Biochemist: The target is a Caenorhabditis elegans ly-6-related family-containing protein from Strongyloididae.

Target sequence: MIYFTFIFVLFLFQYERIQIYGAEIKCASCASEGLKVNWAATTLSYPKNSTSFFDSSCNDAVNVNKVINCQSPCFSMAVNLESEPEPYIVRGCMSDFFDSPTISEIALKISNGTEYCLGSLEDTPKKNTFETNCEKPTPIDSNTCYKCNKLYGDGKCKPNKESVCTGNYCVKVTGHYGDAKFEERRCSNINPYLKNTCVETETQFPLSLAQSVTGDEIIKSTVCYCDGNLCNSTASRFVSITTFFFTIIFIIYQ

Starting minibinder: MKIKYLIVVIKDGSFYFSSVEIEDSEESIEELREELREKKEEYGFDSVYKIEINEENGKPTSIEEI

Here is the predicted structure of the unmutated complex.
């Protein structure tokens, strides 16, 4: 009797979580106009339907023009650029930008009906339909990170202690265009995935740089986050040590 | 006859990728260069590259900085 009651309560708990994902809610869907050419700073995949997404009203939570139906939590993100005195804003449906494992992990950490919030949002919206409780990740200390990029040659940018930046997280990006490689290291004040991890993203550029009729190129890249000073270095050091030990053991027993 | 270029932009140390397909003529290619120069200035790009890739093996055959 008690055992079946306990199982039944656990089942109801799981059912409520399923209902949260199945429930439709309304989310703002926009980004600051300046992110149109700075989207890489978000580390998100580029929005598929970009025509009305980039809008200066996104900076002002009271006057957000576009609202969509969403079957995941809403999110907002403040993106700080070195060249800009004020943050740029992204608002949207998590399922449009995040994969299902990431959404599920975040949903376990936020209250029902709250918005997932990233970066520094100094003013909370109080006067529109998107004014909700905001769950934020635990803040971390600033780190020094390597900053570099390389497009051609071997496609690797070597870490250099004289080429650094400051941010909460360090980022390393690697990818291919055709058979060639590219690599980037930078700082970020956000990690949308909440942990040290690597994710695959699609990089695409929405602007027609010419009057041509061709679409944007879809490039897949691996984006890796870490927290710790200079943590976005080469990852191969542990492999070298392990290989060395196996080689020595093999020689000894031959 | 058409030619495809991969366009790579560097802005604040980050890479952005796009592509264009134009007529394979000196006139059309020079119009593309001019438009890329204008966009580089307009958006404040750090670098703009025009890259031709061999579609059979995926190797870049030319890389031009605008």
């Amino acid at each position: 009797m008690i055992y079946f009651t306990f199982i039944f309560v656990l089942f109801l708990f799981q059912y409520e979580r399923i209902q949260i994902y199945g429930a439709e809610i309304k989310c703002a869907s926009c980004a600051s106009e300046g992110l149109k050419v700075n989207w890489a700073a978000t580390t998100l995949s580029y929005p598929k339907n970009s025509t009305s997404f980039f809008d200066s009203s996104c900076n002002d939570a009271v006057n957000v023009n576009k609202v969509i139906n969403c079957q995941s939590p809403c999110f907002s993100m403040a993106v700080n650029l070195e060249s800009e005195p004020e943050p740029y804003i992204v608002r949207g449906c998590m399922s449009d930008f995040f994969d299902s494992p990431t959404i599920s992990e975040i949903a376990l950490k936020i209250s029902n009906g709250t918005e997932y919030c990233l970066g520094s949002l100094e003013d909370t919206p109080k006067k529109n339909t998107f004014e909700t409780n905001c769950e934020k990740p635990t803040p971390i200390d600033s780190n020094t990170c390597y900053k570099c990029n390389k497009l051609y040659g071997d496609g690797k940018c070597k870490p250099n202690k004289e080429s650094v930046c400051t941010g909460n997280y360090c980022v390393k990006v690697t990818g291919h265009y055709g058979d060639a490689k590219f690599e980037e290291r930078r700082c970020s004040n956000i990690n949308p995935y909440l942990k040290n991890t690597c994710v695959e993203t699609e990089t695409q550029f929405p602007l027609s740089l010419a009057q041509s009729v061709t679409g944007d190129e879809i490039i897949k890249s691996t984006v890796c986050y870490c927290d710790g000073n200079l943590c976005n270095s080469t990852a191969s050091r542990f492999v070298s040590i392990t290989t060395f030990f196996f080689t020595i053991i093999f020689i000894i027993y031959q | 006859m058409k030619i495809k270029y991969l366009i790579v932009v560097i802005k604040d140390g980050s890479f952005y990728f796009s592509s264009v397909e134009i007529e394979d003529s000196e006139e059309s290619i020079e119009e593309l260069r001019e438009e890329l120069r204008e966009k580089k200035e307009e958006y404040g790009f750090d670098s703009v590259y025009k890259i031709e890739i061999n579609e059979e093996n995926g190797k870049p055959t030319s890389i031009e900085e605008i």

Structural biologist: Every structure and outcome here is a computed prediction, with nothing measured in a lab.

Biochemist: What happens if the binder takes tyrosine 16 to phenylalanine and glutamate 21 to arginine?

Structural biologist: That mutant ranks far lower. In the binder's second strand, Tyr16 hydrogen-bonds to the target backbone at Asn38, Trp39 and Ala40, while Glu21 only grazes the target. Losing the tyrosine hydroxyl may matter, but the mutant cannot be placed reliably, and the replacements are not separated.

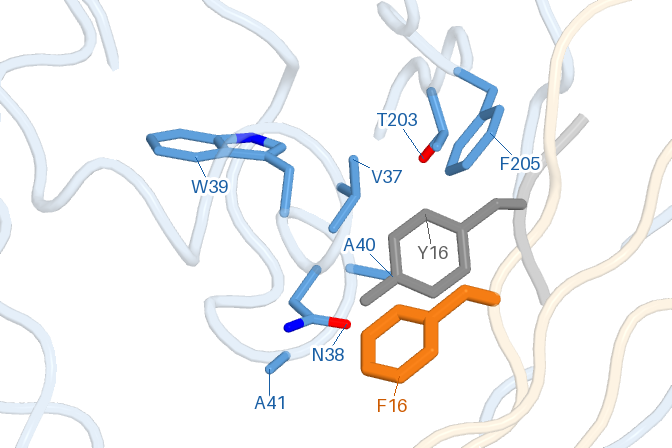
Tyrosine 16 to phenylalanine near target Asn38, Trp39 and Ala40, with the old side chain gray, the new one orange and target residues blue. In every panel, a dashed line is a polar contact in that particular model; the text follows the consensus of the predictions, so the two can differ.

Biochemist: And phenylalanine 17 to isoleucine with asparagine 57 to aspartate?

Structural biologist: It is a much poorer predicted binder. The binder's Phe17 lies against target Tyr177, Phe182 and Ile219, whereas its loop residue Asn57 hardly reaches target Asp179. A lost ring or a new like charge could hurt, but no dependable complex emerges to show which.

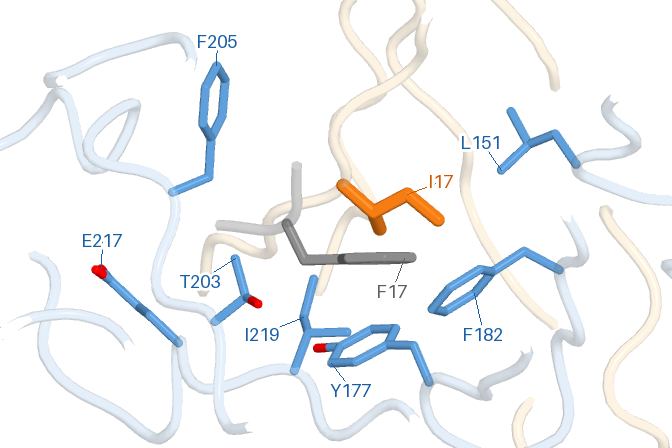
Phenylalanine 17 to isoleucine among target Tyr177, Phe182 and Ile219.

Biochemist: What about tyrosine 49 to leucine, in the third strand?

Structural biologist: It ranks lower, so the start remains the working design. Tyr49 covers the target's Leu151 and Tyr152. Leucine may be too small for that surface, though the mutant's placement is too uncertain to tell.

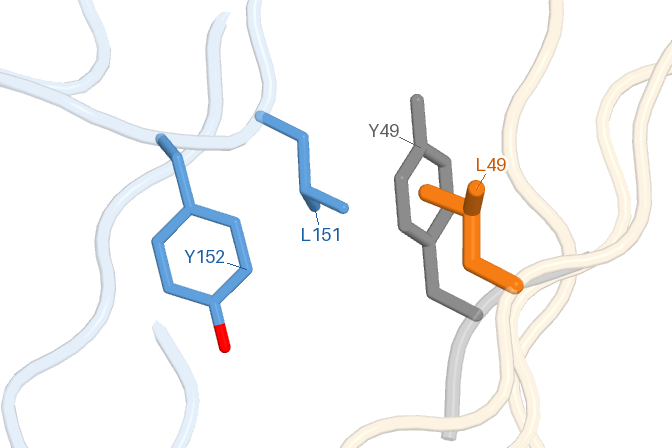
Tyrosine 49 to leucine beside target Leu151 and Tyr152.

Biochemist: How does serine 14 to isoleucine fare?

Structural biologist: This is a better predicted binder and becomes the working design. The second strand gives up a serine hydrogen bond to target Glu184, and isoleucine settles against target Ala40, Ala41 and Arg186. Covering those small nonpolar side chains seems worth the trade. The binder's Lys11 also gains a salt bridge to target Glu84.

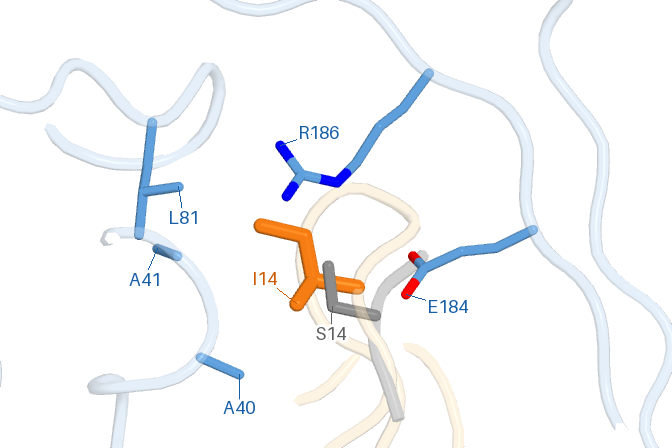
Serine 14 to isoleucine near target Ala40, Ala41, Glu184 and Arg186.

Biochemist: In the loops, what of phenylalanine 45 to tyrosine with proline 60 to valine?

Structural biologist: The pair ranks higher, and both carry forward. Binder position 45 goes from no consistent contact to brushing target Val37, Phe205 and Leu207. Position 60 shifts from target Ala180 to Tyr177 and forms a backbone hydrogen bond with Asp179. Valine has the backbone NH that proline lacks, which may help, but neither replacement can be credited alone.

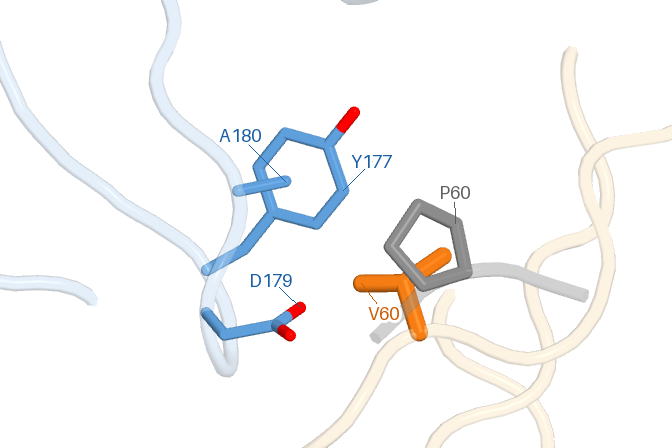
Proline 60 to valine near target Tyr177, Asp179 and Ala180.

Biochemist: Suppose we combine isoleucine 14 to phenylalanine with tyrosine 49 to aspartate?

Structural biologist: The mutant ranks far below the working design. Phe14 keeps isoleucine's partners and adds target Leu81. Asp49 hydrogen-bonds to target Tyr152 but abandons Leu151. Losing the ring at 49 could be costly, as the leucine mutant suggests, though Phe14 may contribute.

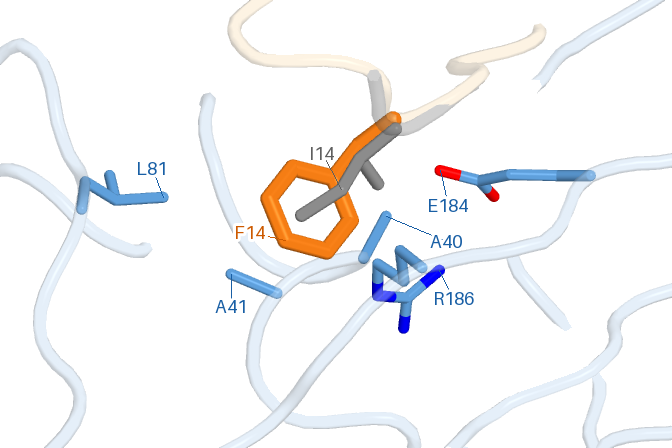
Isoleucine 14 to phenylalanine near target Ala40, Ala41, Leu81 and Arg186.

Biochemist: On the helix, what about glutamate 31 to lysine and glutamate 35 to isoleucine?

Structural biologist: The ranking is about the same, so neither is kept. Either residue at 31 only skims target Gln211. Ile35 still meets target Leu209 but loses glutamate's contact and backbone hydrogen bond with Ala210.

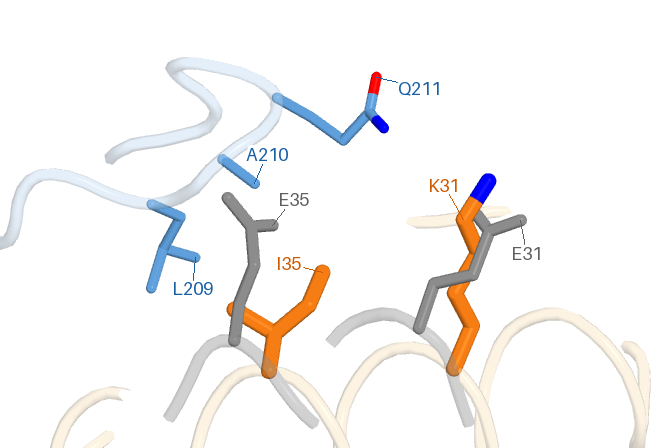
Glutamate 35 to isoleucine and glutamate 31 to lysine near target Leu209, Ala210 and Gln211.

Biochemist: And glutamate 31 to lysine alone?

Structural biologist: It ranks level with the working design, which stays. Contact with target Gln211 remains marginal, probably why reversing the charge matters so little. That suggests the isoleucine at 35 is roughly neutral too.

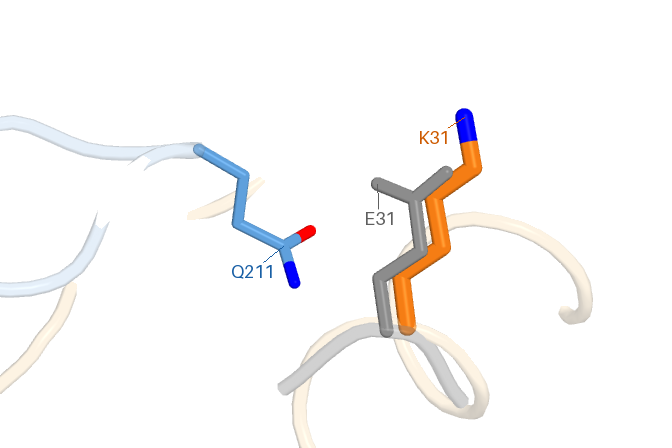
Glutamate 31 to lysine beside target Gln211.

Biochemist: What does tyrosine 16 to asparagine do?

Structural biologist: It gives a far better predicted binder, our new working design. By this stage Tyr16 touches target Asn38, Ala40 and Phe205 without its earlier hydrogen bonds. Asn16 keeps those neighbors and bonds to the backbone of Trp39 and Ala40. A short amide plausibly satisfies that backbone with less bulk. The binder's Ser18 and Tyr45 also gain hydrogen bonds to the target backbone, at Leu207 and Val37 respectively.

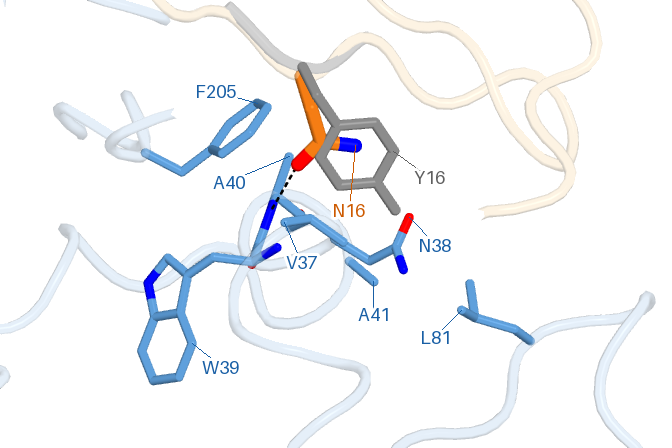
Tyrosine 16 to asparagine near target Asn38, Trp39, Ala40 and Phe205.

Biochemist: How about serine 19 to valine together with glutamate 31 to lysine?

Structural biologist: That ranks lower. The binder's Ser19 bonds to target Gly215 through both side chain and backbone. Valine has no hydroxyl, loses those bonds and rests against target Tyr177 and Glu217 instead, while Lys31 meets target Gln211 more fully. Since the lysine alone is neutral in an earlier design, valine is the likelier cause.

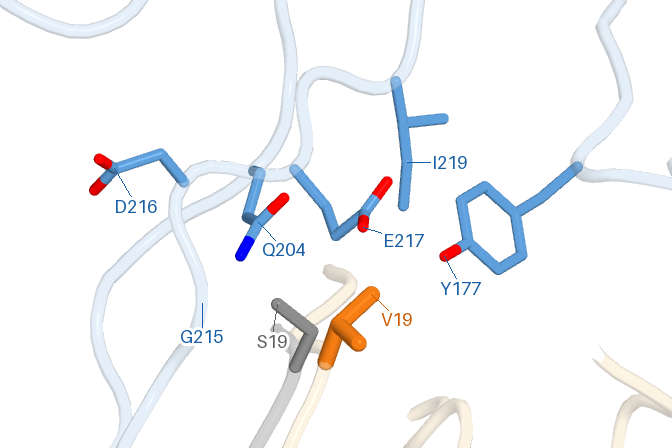
Serine 19 to valine near target Tyr177, Gly215 and Glu217.

Biochemist: What comes of isoleucine 14 to glutamine?

Structural biologist: A poorer predicted binder. Gln14 still touches target Ala41 and Arg186 and adds a hydrogen bond to the Ala41 backbone, but leaves Ala40. As with serine, a polar bond here seems to be worth less than isoleucine's nonpolar fit.

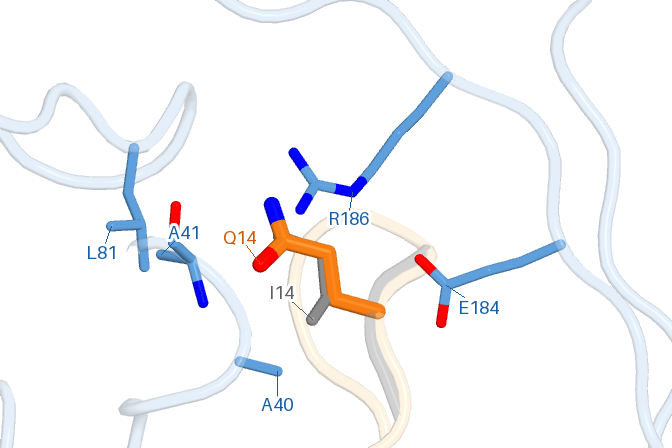
Isoleucine 14 to glutamine near target Ala40, Ala41 and Arg186.

Biochemist: And serine 18 to methionine with glutamate 35 to histidine?

Structural biologist: They rank lower together. Met18 touches target Phe205 and Leu207 but cannot reproduce serine's hydrogen bonds to their backbone. His35 stays by target Leu209 and bonds to the backbone of Ser208 in place of Ala210. The binder's Phe17 and Ser19 also lose backbone pairing with the target, suggesting a disturbed strand, though either replacement could be responsible.

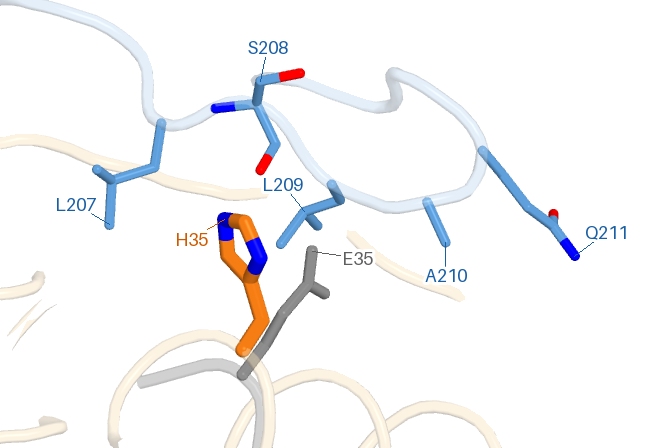
Glutamate 35 to histidine near target Ser208, Leu209 and Ala210.

Biochemist: What about isoleucine 14 to leucine plus serine 18 to valine?

Structural biologist: This mutant is a far poorer predicted binder. Leu14 keeps target Ala41 and Arg186 but misses Ala40, as does the binder's Asn16. Val18 touches target Phe205 and Leu207 without bonding to their backbone. The changed branching and the missing hydroxyl may both count.

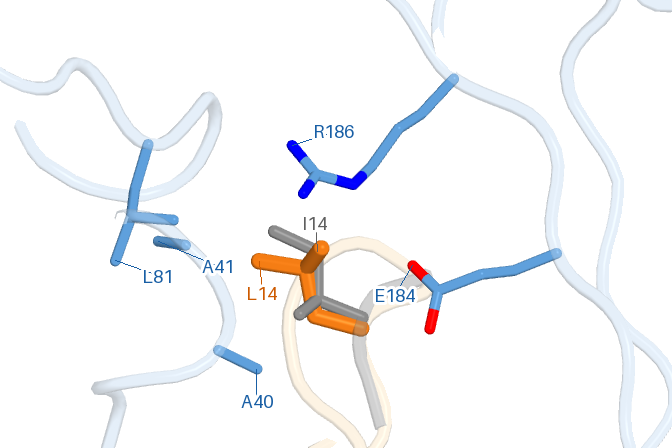
Isoleucine 14 to leucine near target Ala40, Ala41 and Arg186.

Biochemist: In the first strand, how does leucine 6 to proline do?

Structural biologist: It ranks much lower. Leu6 reaches target Tyr177 and Ile219, and proline retains only Tyr177. Proline also fits poorly within a sheet, and distortion could explain why the binder's Val8 leaves target Leu151 while its Ser18 and Ser19 lose hydrogen bonds.

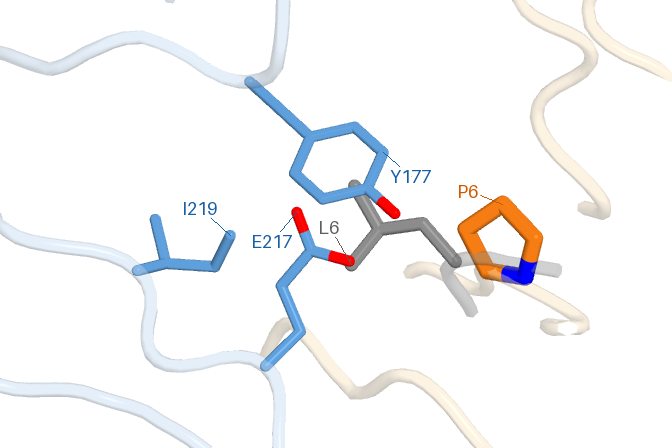
Leucine 6 to proline near target Tyr177 and Ile219.

Biochemist: Now asparagine 16 to phenylalanine with isoleucine 63 to leucine?

Structural biologist: The result is a much poorer predicted binder. Phe16 keeps asparagine's neighbors but cannot bond to the target backbone at Trp39 and Ala40. In the fourth strand, position 63 moves from target Tyr152 to Leu151. The drop fits a preference for a small polar residue at 16, although Leu63 may share the blame.

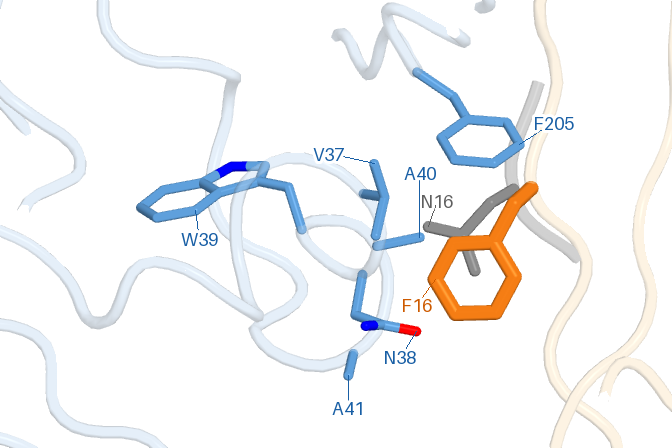
Asparagine 16 to phenylalanine near target Asn38, Trp39, Ala40 and Phe205.

Biochemist: What of serine 18 to threonine?

Structural biologist: It ranks below the working design. Thr18 keeps the hydrogen bond to target Phe205's backbone, but touches Leu207 without bonding to it. A hydroxyl alone seems insufficient, perhaps because the added methyl prevents serine's close fit.

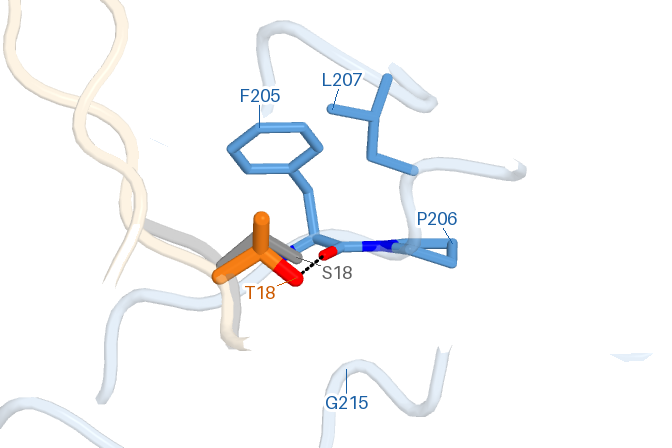
Serine 18 to threonine near target Phe205 and Leu207.

Biochemist: And lysine 11 to leucine, in the first strand?

Structural biologist: That is a poorer predicted binder. Leucine touches target Asn38 but gives up the salt bridge to Glu84, and the binder's Asp12 loses contact with target Glu82. The positive charge probably helps hold this corner against the acidic loop.

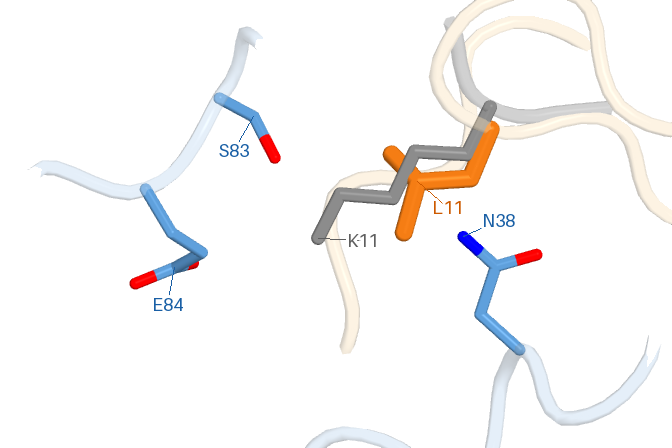
Lysine 11 to leucine near target Asn38, Ser83 and Glu84.

Biochemist: Which design is best overall?

Structural biologist: The one combining serine 14 to isoleucine, tyrosine 16 to asparagine, phenylalanine 45 to tyrosine and proline 60 to valine. It ranks far above the start, with a confidently predicted interface.

Final sequence: MKIKYLIVVIKDGIFNFSSVEIEDSEESIEELREELREKKEEYGYDSVYKIEINEENGKVTSIEEI

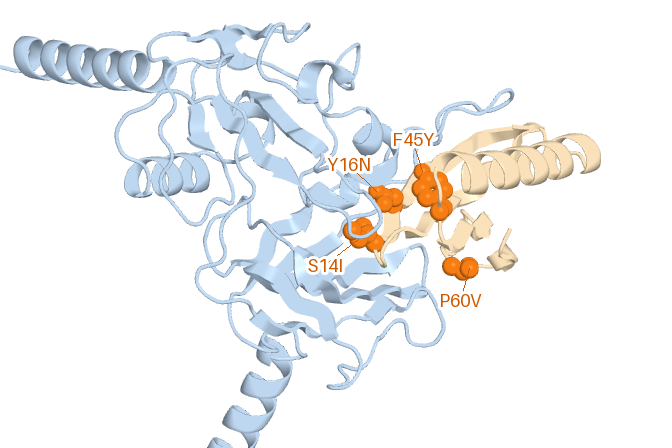
The final complex, with the target pale blue, the binder pale orange and side chains that differ from the start as orange spheres.

Biochemist: So what does this target want from a binder?

Structural biologist: The predictions favor an interface built around the binder's second strand, with small polar side chains facing the target's backbone. That means Asn16 for target Trp39 and Ala40, Ser18 for Phe205 and Leu207, and Ser19 for Gly215.

They also favor well-fitted nonpolar contacts, with the binder's Ile14 on target Ala40 and Ala41, Leu6 on Tyr177 and Ile219, and Tyr49 on Leu151 and Tyr152. The binder's Phe15 and Phe17 both meet target Phe182, though neither is tested alone, and its Lys11 supplies a positive charge for target Glu84. Tyr45 and Val60 are supported only as a pair, while the binder's helix positions 31 and 35 look more tolerant.

The predictions argue against proline at binder position 6, polar residues at 14, rings at 16, anything larger than serine at 18 and probably 19, and losing the charge at 11 or the ring at 49.